# A minibinder against a bacterial DUF72 protein

The target is a bacterial DUF72 domain-containing protein, or possibly one domain of it. The site comprises two exposed strand edges and the helices and loops around them, and the binder is a 73-residue miniprotein. Every structure and verdict here comes from computation, and none from experiment.

Target sequence: MLEDFLALIPDKMSCAFEFRSKSWFNKEILDLLRARGHSLCTADTDEKPAQEIISTAPWGYLRLRRSDYKEADLSQWLDRILAQNWERAFVFFKHEEEAKGPELARQFRELVDARAKSSN

Starting binder: MLRIIAAAEGDPAAGIQTNLRLGREPSRFTLRRVSDPSYERTVELSTDEPDAEIDVRLLPDEDGNSYYLEQEN

A model of the two together, with the target as the first chain:
């Protein structure tokens, strides 16, 4: 099933996959994603907090959707991302009516900039 | 060097999302290109696994083409 679906996708196109069940987190499924360089989405929510990143590609895709991120939480996520040795990372915050998502994204970008200066 | 793109959900960089719902009855999926709807690739899928629900986000390709999926039961 998943292998046949992946054959539909052009080689130069990148996909991020989010699975709704733990049964999808097995070696065979992860190896299929790795063979094509597709990312496994890390989704962090109030209902299902994420505790780790599973890397399947040279790039990452994260959906950070908790209601209460503080600077320390964002810094911790940045540490986890940097540990993956990725070429790219897409980090998306929950869109809220009061522009909290864009503000969190701005704060995260500031942490990235600060970390780049200190890591030299 | 790692390049980080951080934004709120809803940004076009998040890609186009499709939810795949699969069961024992075959479902047809057609991949189409936004800029050229005549581009078409089709597959039929089924599974014996009862909880086969997957969200897929299709990012633009290296040439900047955006894609979407259509599901038919």
């Amino acid at each position: 099933m998943l292998e046949d679906f992946l054959a539909l996708i052009p080689d130069k196109m990148s996909c991020a996959f989010e699975f709704r069940s733990k049964s999808w987190f097995n070696k065979e499924i992860l190896d299929l994603l790795r063979a094509r360089g597709h990312s496994l989405c890390t989704a962090d929510t109030d209902e299902k907090p994420a505790q780790e990143i599973i890397s399947t590609a040279p790039w990452g895709y994260l959906r950070l959707r908790r209601s209460d991120y503080k600077e320390a939480d964002l810094s911790q996520w940045l540490d986890r991302i940097l540990a993956q040795n990725w070429e790219r990372a897409f980090v998306f915050f929950k869109h809220e009516e009061e522009a909290k998502g864009p503000e969190l994204a701005r704060q995260f970008r500031e942490l990235v900039d600060a970390r780049a200066k200190s890591s030299n | 060097m790692l390049r980080i793109i951080a934004a709120a959900e809803g940004d076009p960089a998040a890609g186009i999302q499709t939810n795949l719902r699969l069961g024992r009855e075959p479902s047809r999926f057609t991949l189409r290109r936004v800029s050229d709807p005549s581009y078409e690739r089709t597959v039929e899928l089924s599974t014996d696994e009862p909880d086969a629900e997957i969200d897929v986000r299709l990012l633009p390709d290296e040439d900047g083409n955006s894609y979407y999926l259509e599901q038919e039961n």

Each variant carries one or more swaps and is compared with the incumbent, the best design up to that point.

## The first strand, its loop and the fifth strand

Problem: Would A14F, in the loop after the binder's first strand, hurt binding?

Solution: No, the prediction shows no real effect. Ala14 lies against target Phe92, and its backbone hydrogen-bonds to target Tyr61. Phenylalanine keeps the packing but loses that bond, while binder Arg57 gains one to Tyr61. The changes may cancel, and the incumbent stays.

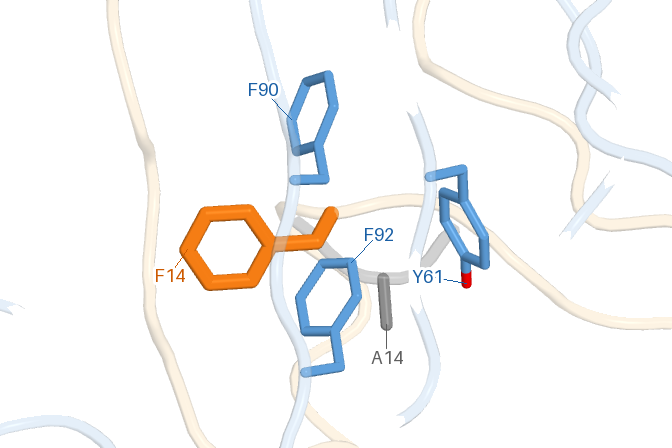
A14F beside target Tyr61, Phe90 and Phe92, with the old side chain gray, the new one orange and target residues blue. Each close-up shows one of several predicted models, with close polar atoms joined by dashes; the text follows the consensus of the predictions, so the two can differ.

Problem: How does I54Y, on the fifth strand, compare with the incumbent?

Solution: It is predicted to outperform it. Isoleucine touches target Phe19 and Trp24, and tyrosine extends that reach to target Leu2 and Phe17. The broad ring probably covers this largely aromatic patch more fully. This variant becomes the incumbent.

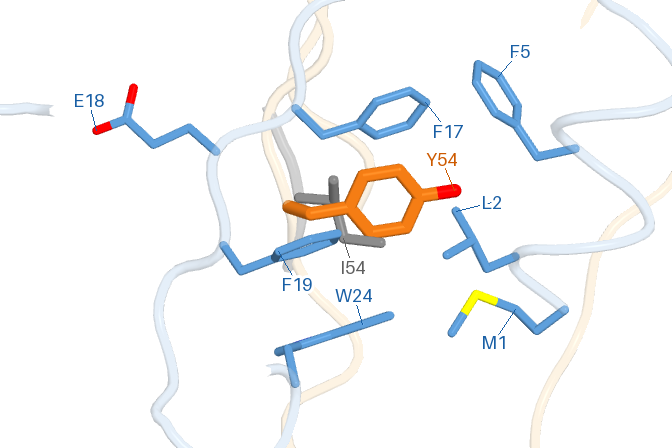
I54Y with target Leu2, Phe17, Phe19 and Trp24.

Problem: Is the loop swap A13E positive, negative or null for affinity?

Solution: Negative, by prediction. Alanine rests on target Phe92, whereas glutamate only grazes Phe90 and Phe92. A negative charge may be unwelcome here, though the contacts alone do not settle the cause.

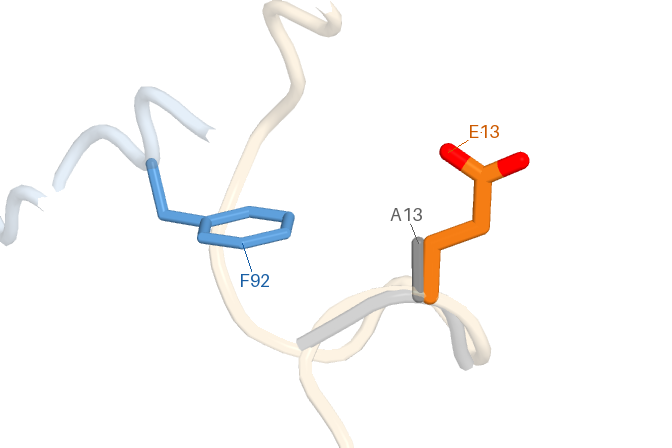
A13E near target Phe92.

Problem: Would A8P, at the end of the first strand, weaken binding?

Solution: No, little change is expected. Proline sits against target Gly101 and Pro102 just as alanine does, so either compact nonpolar residue seems to fit. Alanine stays.

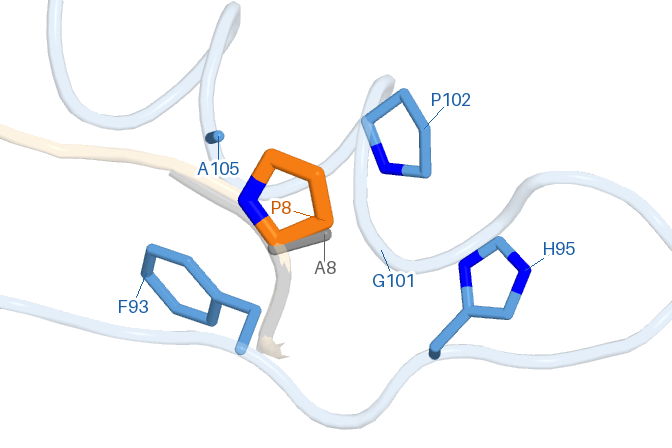
A8P beside target Gly101 and Pro102.

Problem: How does G10S/T42S/A52D measure up?

Solution: It beats the incumbent in predicted affinity. Gly10 has no lasting contact, but serine packs against and hydrogen-bonds to target His95. Ala52, on the fifth strand, hardly reaches the target, while aspartate hydrogen-bonds to its Ser21, Ser23 and Trp24. Binder position 42 only brushes target Leu8 either way. The new polar contacts plausibly help, but no swap is tested alone. All three enter the new incumbent.

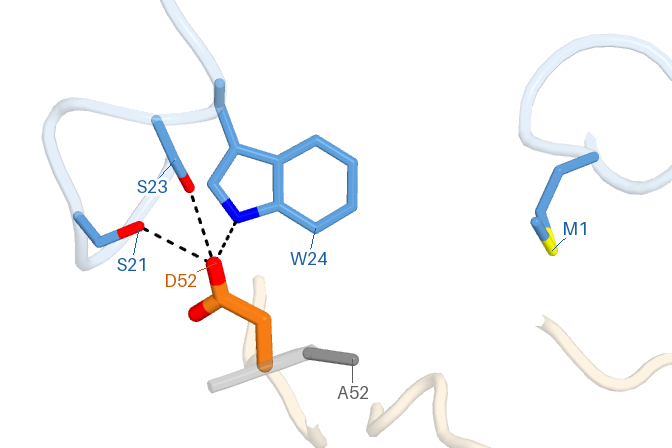
A52D with target Ser21, Ser23 and Trp24.

## The fifth strand and the neighboring sheet

Problem: How should L58D, at the end of the fifth strand, be rated?

Solution: Strongly negative, in the model. Leucine lies against target Met13 and Cys15, and with aspartate no reliable bound arrangement emerges. Burying a charge among these nonpolar side chains is probably costly.

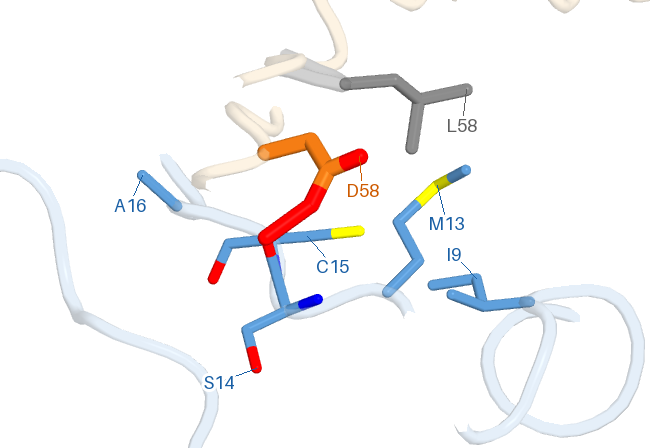
L58D near target Ile9, Met13 and Cys15.

Problem: Would V56I, on the same strand, hurt?

Solution: Yes, it is predicted to. Valine contacts target Phe5 and Phe17, and isoleucine keeps both while adding Cys15. The contacts show no loss, so crowding by the extra carbon is only a guess.

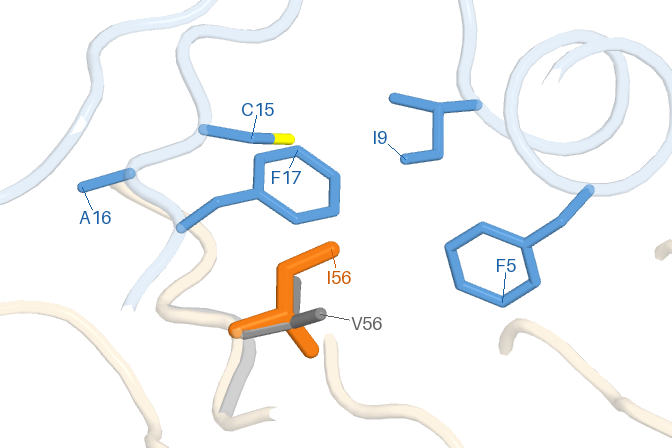
V56I among target Phe5, Cys15 and Phe17.

Problem: Where does I4Y/R41K/R57W stand against the incumbent?

Solution: Its predicted affinity falls short. At binder position 4, tyrosine leaves target Phe108 for Ala89 and Arg109, retaining Val112. Lys41 lacks the hydrogen bonds that arginine makes to the backbone of target Ala7 and Leu8. Trp57 keeps the strand pairing but gives up arginine's salt bridge to target Glu18. Any of these could contribute.

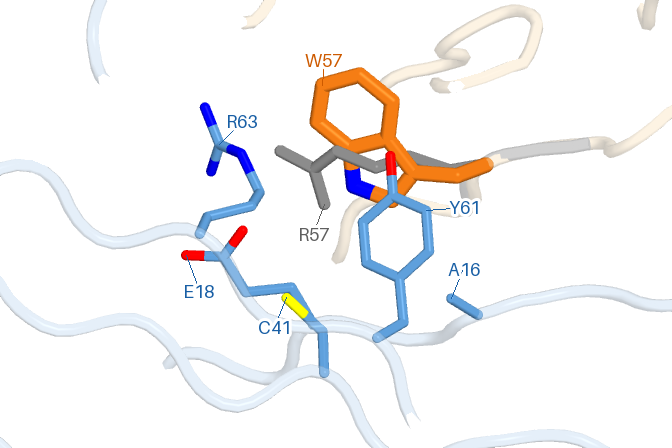
R57W with target Ala16, Glu18, Tyr61 and Arg63.

Problem: Is L31E, on the third strand, positive, negative or null?

Solution: The prediction is sharply negative. Leucine covers target Leu8 and Pro10, while glutamate scarcely meets Pro10. Binder Arg41 also loses its packing on target Leu8 and its bond to Ala7. The charge seems to unsettle a wider nonpolar patch.

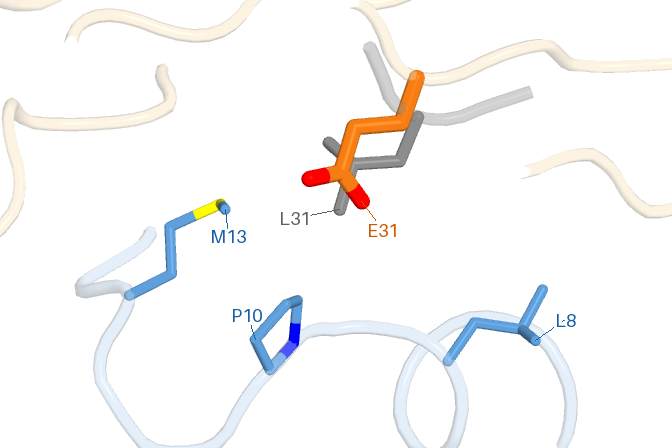
L31E near target Leu8, Pro10 and Met13.

Problem: Would L59A, just past the fifth strand, cost any affinity?

Solution: Yes, a great deal, by prediction. Leucine pairs its backbone with target Ser14 and nestles against target Trp59, Tyr61 and Phe90. Alanine holds no persistent contact, probably because a methyl group cannot reach those rings.

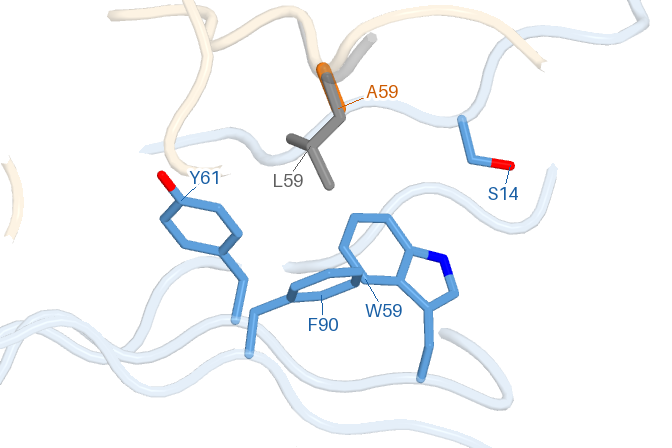
L59A with target Ser14, Trp59, Tyr61 and Phe90.

## The flanking loops and the aromatic patches

Problem: How does L2A/I5F/E9M compare?

Solution: It is predicted to fall far short. Binder Leu2 lies along target Trp86, Glu87 and Arg88, which alanine only skims. Binder Phe5 preserves isoleucine's strand pairing and adds contact with target Phe92. Met9 loses glutamate's salt bridges to target Arg63 and Arg65 and its backbone bond to Phe93. The blame cannot be divided from this variant.

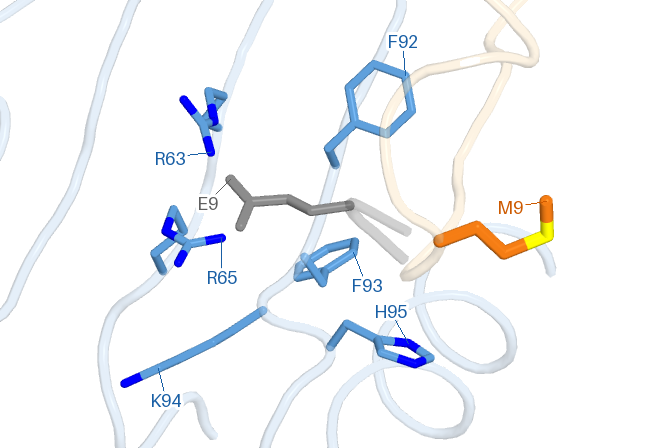
E9M near target Arg63, Arg65, Phe92 and His95.

Problem: What rating does L2F/S46P/L59Y earn?

Solution: A heavily negative one, as computed. The model cannot place this binder with confidence, so there are no new contacts to read. Both leucines pack against the target in the incumbent, while binder Ser46 barely meets target Met1. Larger rings may not fit, or proline may distort its loop, but the swaps cannot be separated.

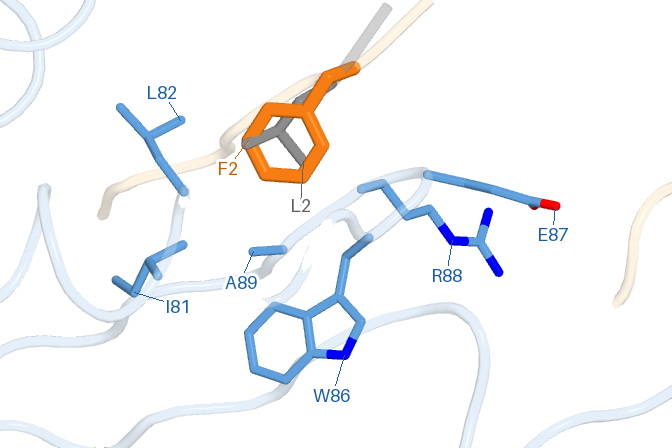
L2F beside target Trp86, Glu87 and Arg88.

Problem: Would E9D/R41K/E53L hurt the binder's grip?

Solution: Yes, a large loss is expected. Asp9 retains the salt bridges to target Arg63 and Arg65 but loses glutamate's packing, including on Phe92, Phe93 and Lys94. Lys41 bonds to target Leu8 but no longer to Ala7. Leu53 trades a salt bridge with target Arg20 for a backbone bond. Several small losses may add up.

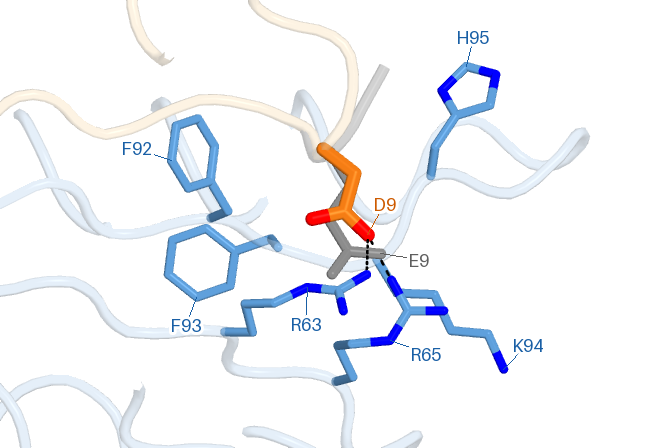
E9D with target Arg63, Arg65, Phe92 and Phe93.

Problem: How does Y54I, restoring the starting residue, fare against the incumbent?

Solution: Its predicted binding is much weaker. Tyrosine now spans target Phe5, Phe17, Phe19 and Trp24, and isoleucine retains only Phe19 and Trp24. With the swap tested alone in both directions, the ring's wider coverage is a well-supported explanation.

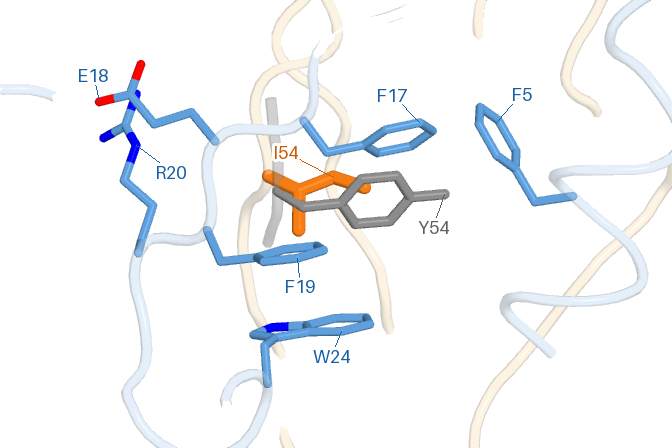
Y54I among target Phe5, Phe17, Phe19 and Trp24.

Problem: Is the loop swap E9L positive, negative or null?

Solution: Strongly negative, the model says. Leucine keeps the backbone bond to target Phe93 and much of the packing, but cannot form salt bridges with target Arg63 and Arg65. Charge therefore seems important. The earlier aspartate variant hints that reach matters too, although it carries other swaps.

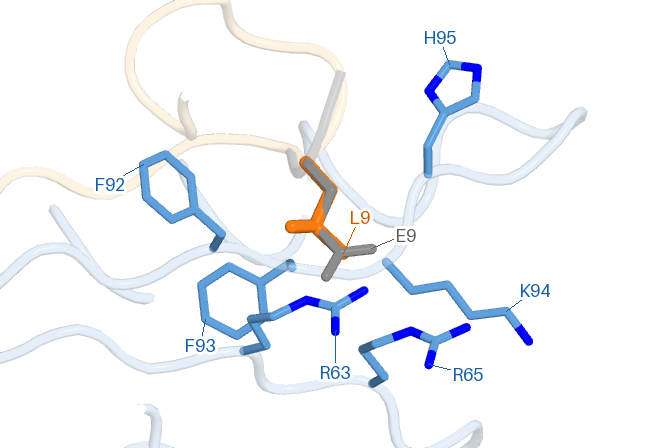
E9L beside target Arg63, Arg65, Phe92 and Phe93.

Problem: Would L59R weaken the complex?

Solution: Yes, it is expected to. Arginine still lies against target Trp59, Tyr61 and Phe90, but loses leucine's backbone bond to Ser14 and brings positive charge near target Arg88. Its long chain may partly stand in for leucine, which would explain a smaller drop than with alanine.

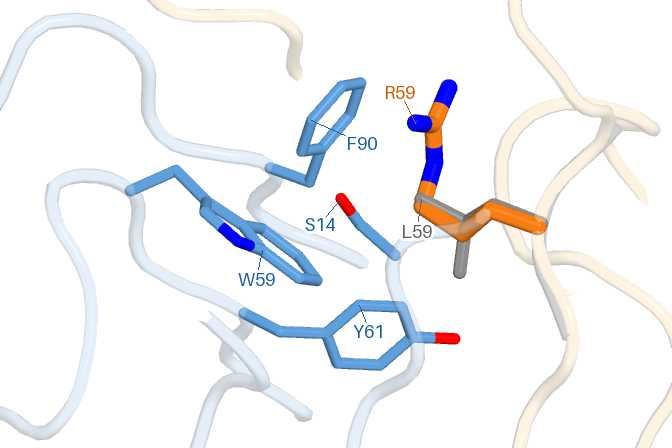
L59R with target Ser14, Trp59, Tyr61 and Phe90.

## The rim and the strand pairing

Problem: How does A13R compare with the incumbent?

Solution: It comes out ahead in predicted affinity. Alanine packs on target Phe92, whereas arginine only brushes it and gains no partner, so the contacts do not explain the result. Glutamate also loosens this contact but fares worse, which suggests a role for charge. This variant is the new incumbent.

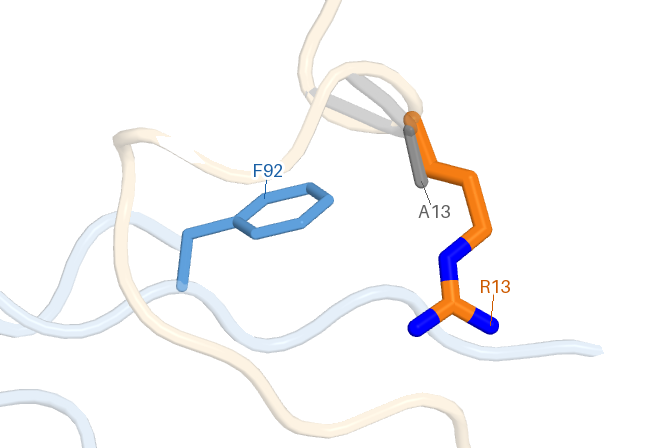
A13R near target Phe92.

Problem: How should E53R, on the fifth strand, be rated?

Solution: Negative, most likely, in the model. In this incumbent, the backbone of Glu53 hydrogen-bonds to target Trp24. Arginine hardly touches Trp24 or Arg20, and binder Pro50 loses its packing on Trp24, although binder Asp52 gains a bond there. Positive charge may sit poorly near target Arg20.

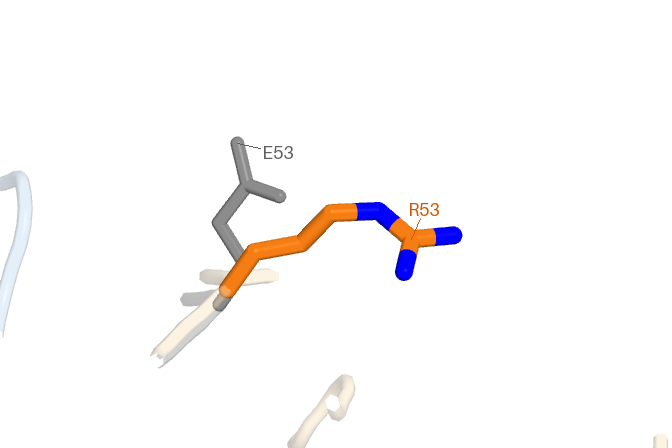
E53R, with no target residue close enough to be drawn.

Problem: Would L58F hurt binding?

Solution: Yes, badly, according to the prediction. Leucine here contacts target Met13, and phenylalanine adds Ile9 and Cys15. Elsewhere, binder Leu22 and Pro50 lose their packing on target Trp24. The ring may be too bulky and shift the binder. Together with the aspartate result, this suggests that both size and nonpolar character matter.

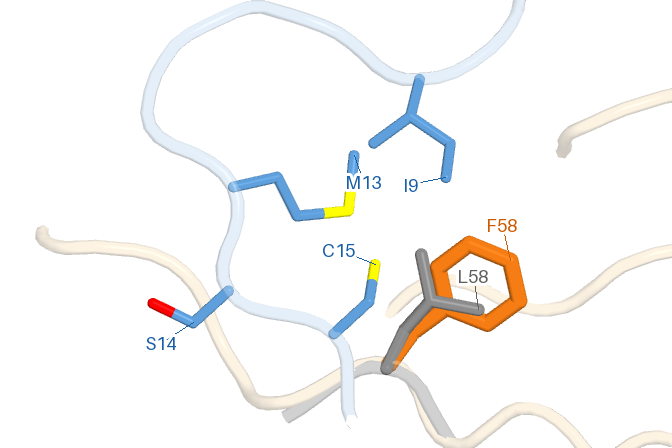
L58F with target Ile9, Met13 and Cys15.

## The whole complex

The best design carries G10S/A13R/T42S/A52D/I54Y. It has a confidently modelled interface and is predicted to bind far better than the starting design.

Final binder: MLRIIAAAESDPRAGIQTNLRLGREPSRFTLRRVSDPSYERSVELSTDEPDDEYDVRLLPDEDGNSYYLEQEN

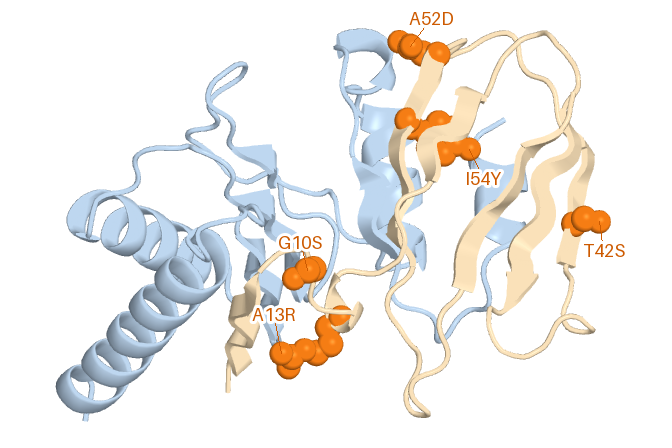
The final complex, with the target pale blue, the binder pale orange and side chains that differ from the start as orange spheres.

## What this target wants from a binder

The predictions favor a binder that pairs with both strand edges, its first strand running along target Glu87 to Phe93, and its fifth strand and following loop along target Ser14 to Glu18.

On that frame, they favor tyrosine at binder position 54 for the aromatic patch, and leucine at 59 against target Trp59, Tyr61 and Phe90. Binder Leu31 suits target Leu8 and Pro10, while binder Val56 and Leu58 appear to be the right size already. Among charged residues, binder Glu9 is preferred facing target Arg63 and Arg65, glutamate over arginine at 53, and arginine at 13 for reasons that remain unclear.

Binder Ser10 and Asp52 supply hydrogen bonds at the rim, but their support comes only from a combined variant. Binder Leu2, Ile4, Ile5, Arg41 and Arg57 are likewise never changed alone. Proline at binder position 8 and phenylalanine at 14 are tolerated.

The predictions argue against acids at binder positions 13, 31 and 58, a nonpolar residue at 9, a smaller side chain at 54, alanine or arginine at 59, and extra bulk at 56 or 58, even when that bulk touches more of the target.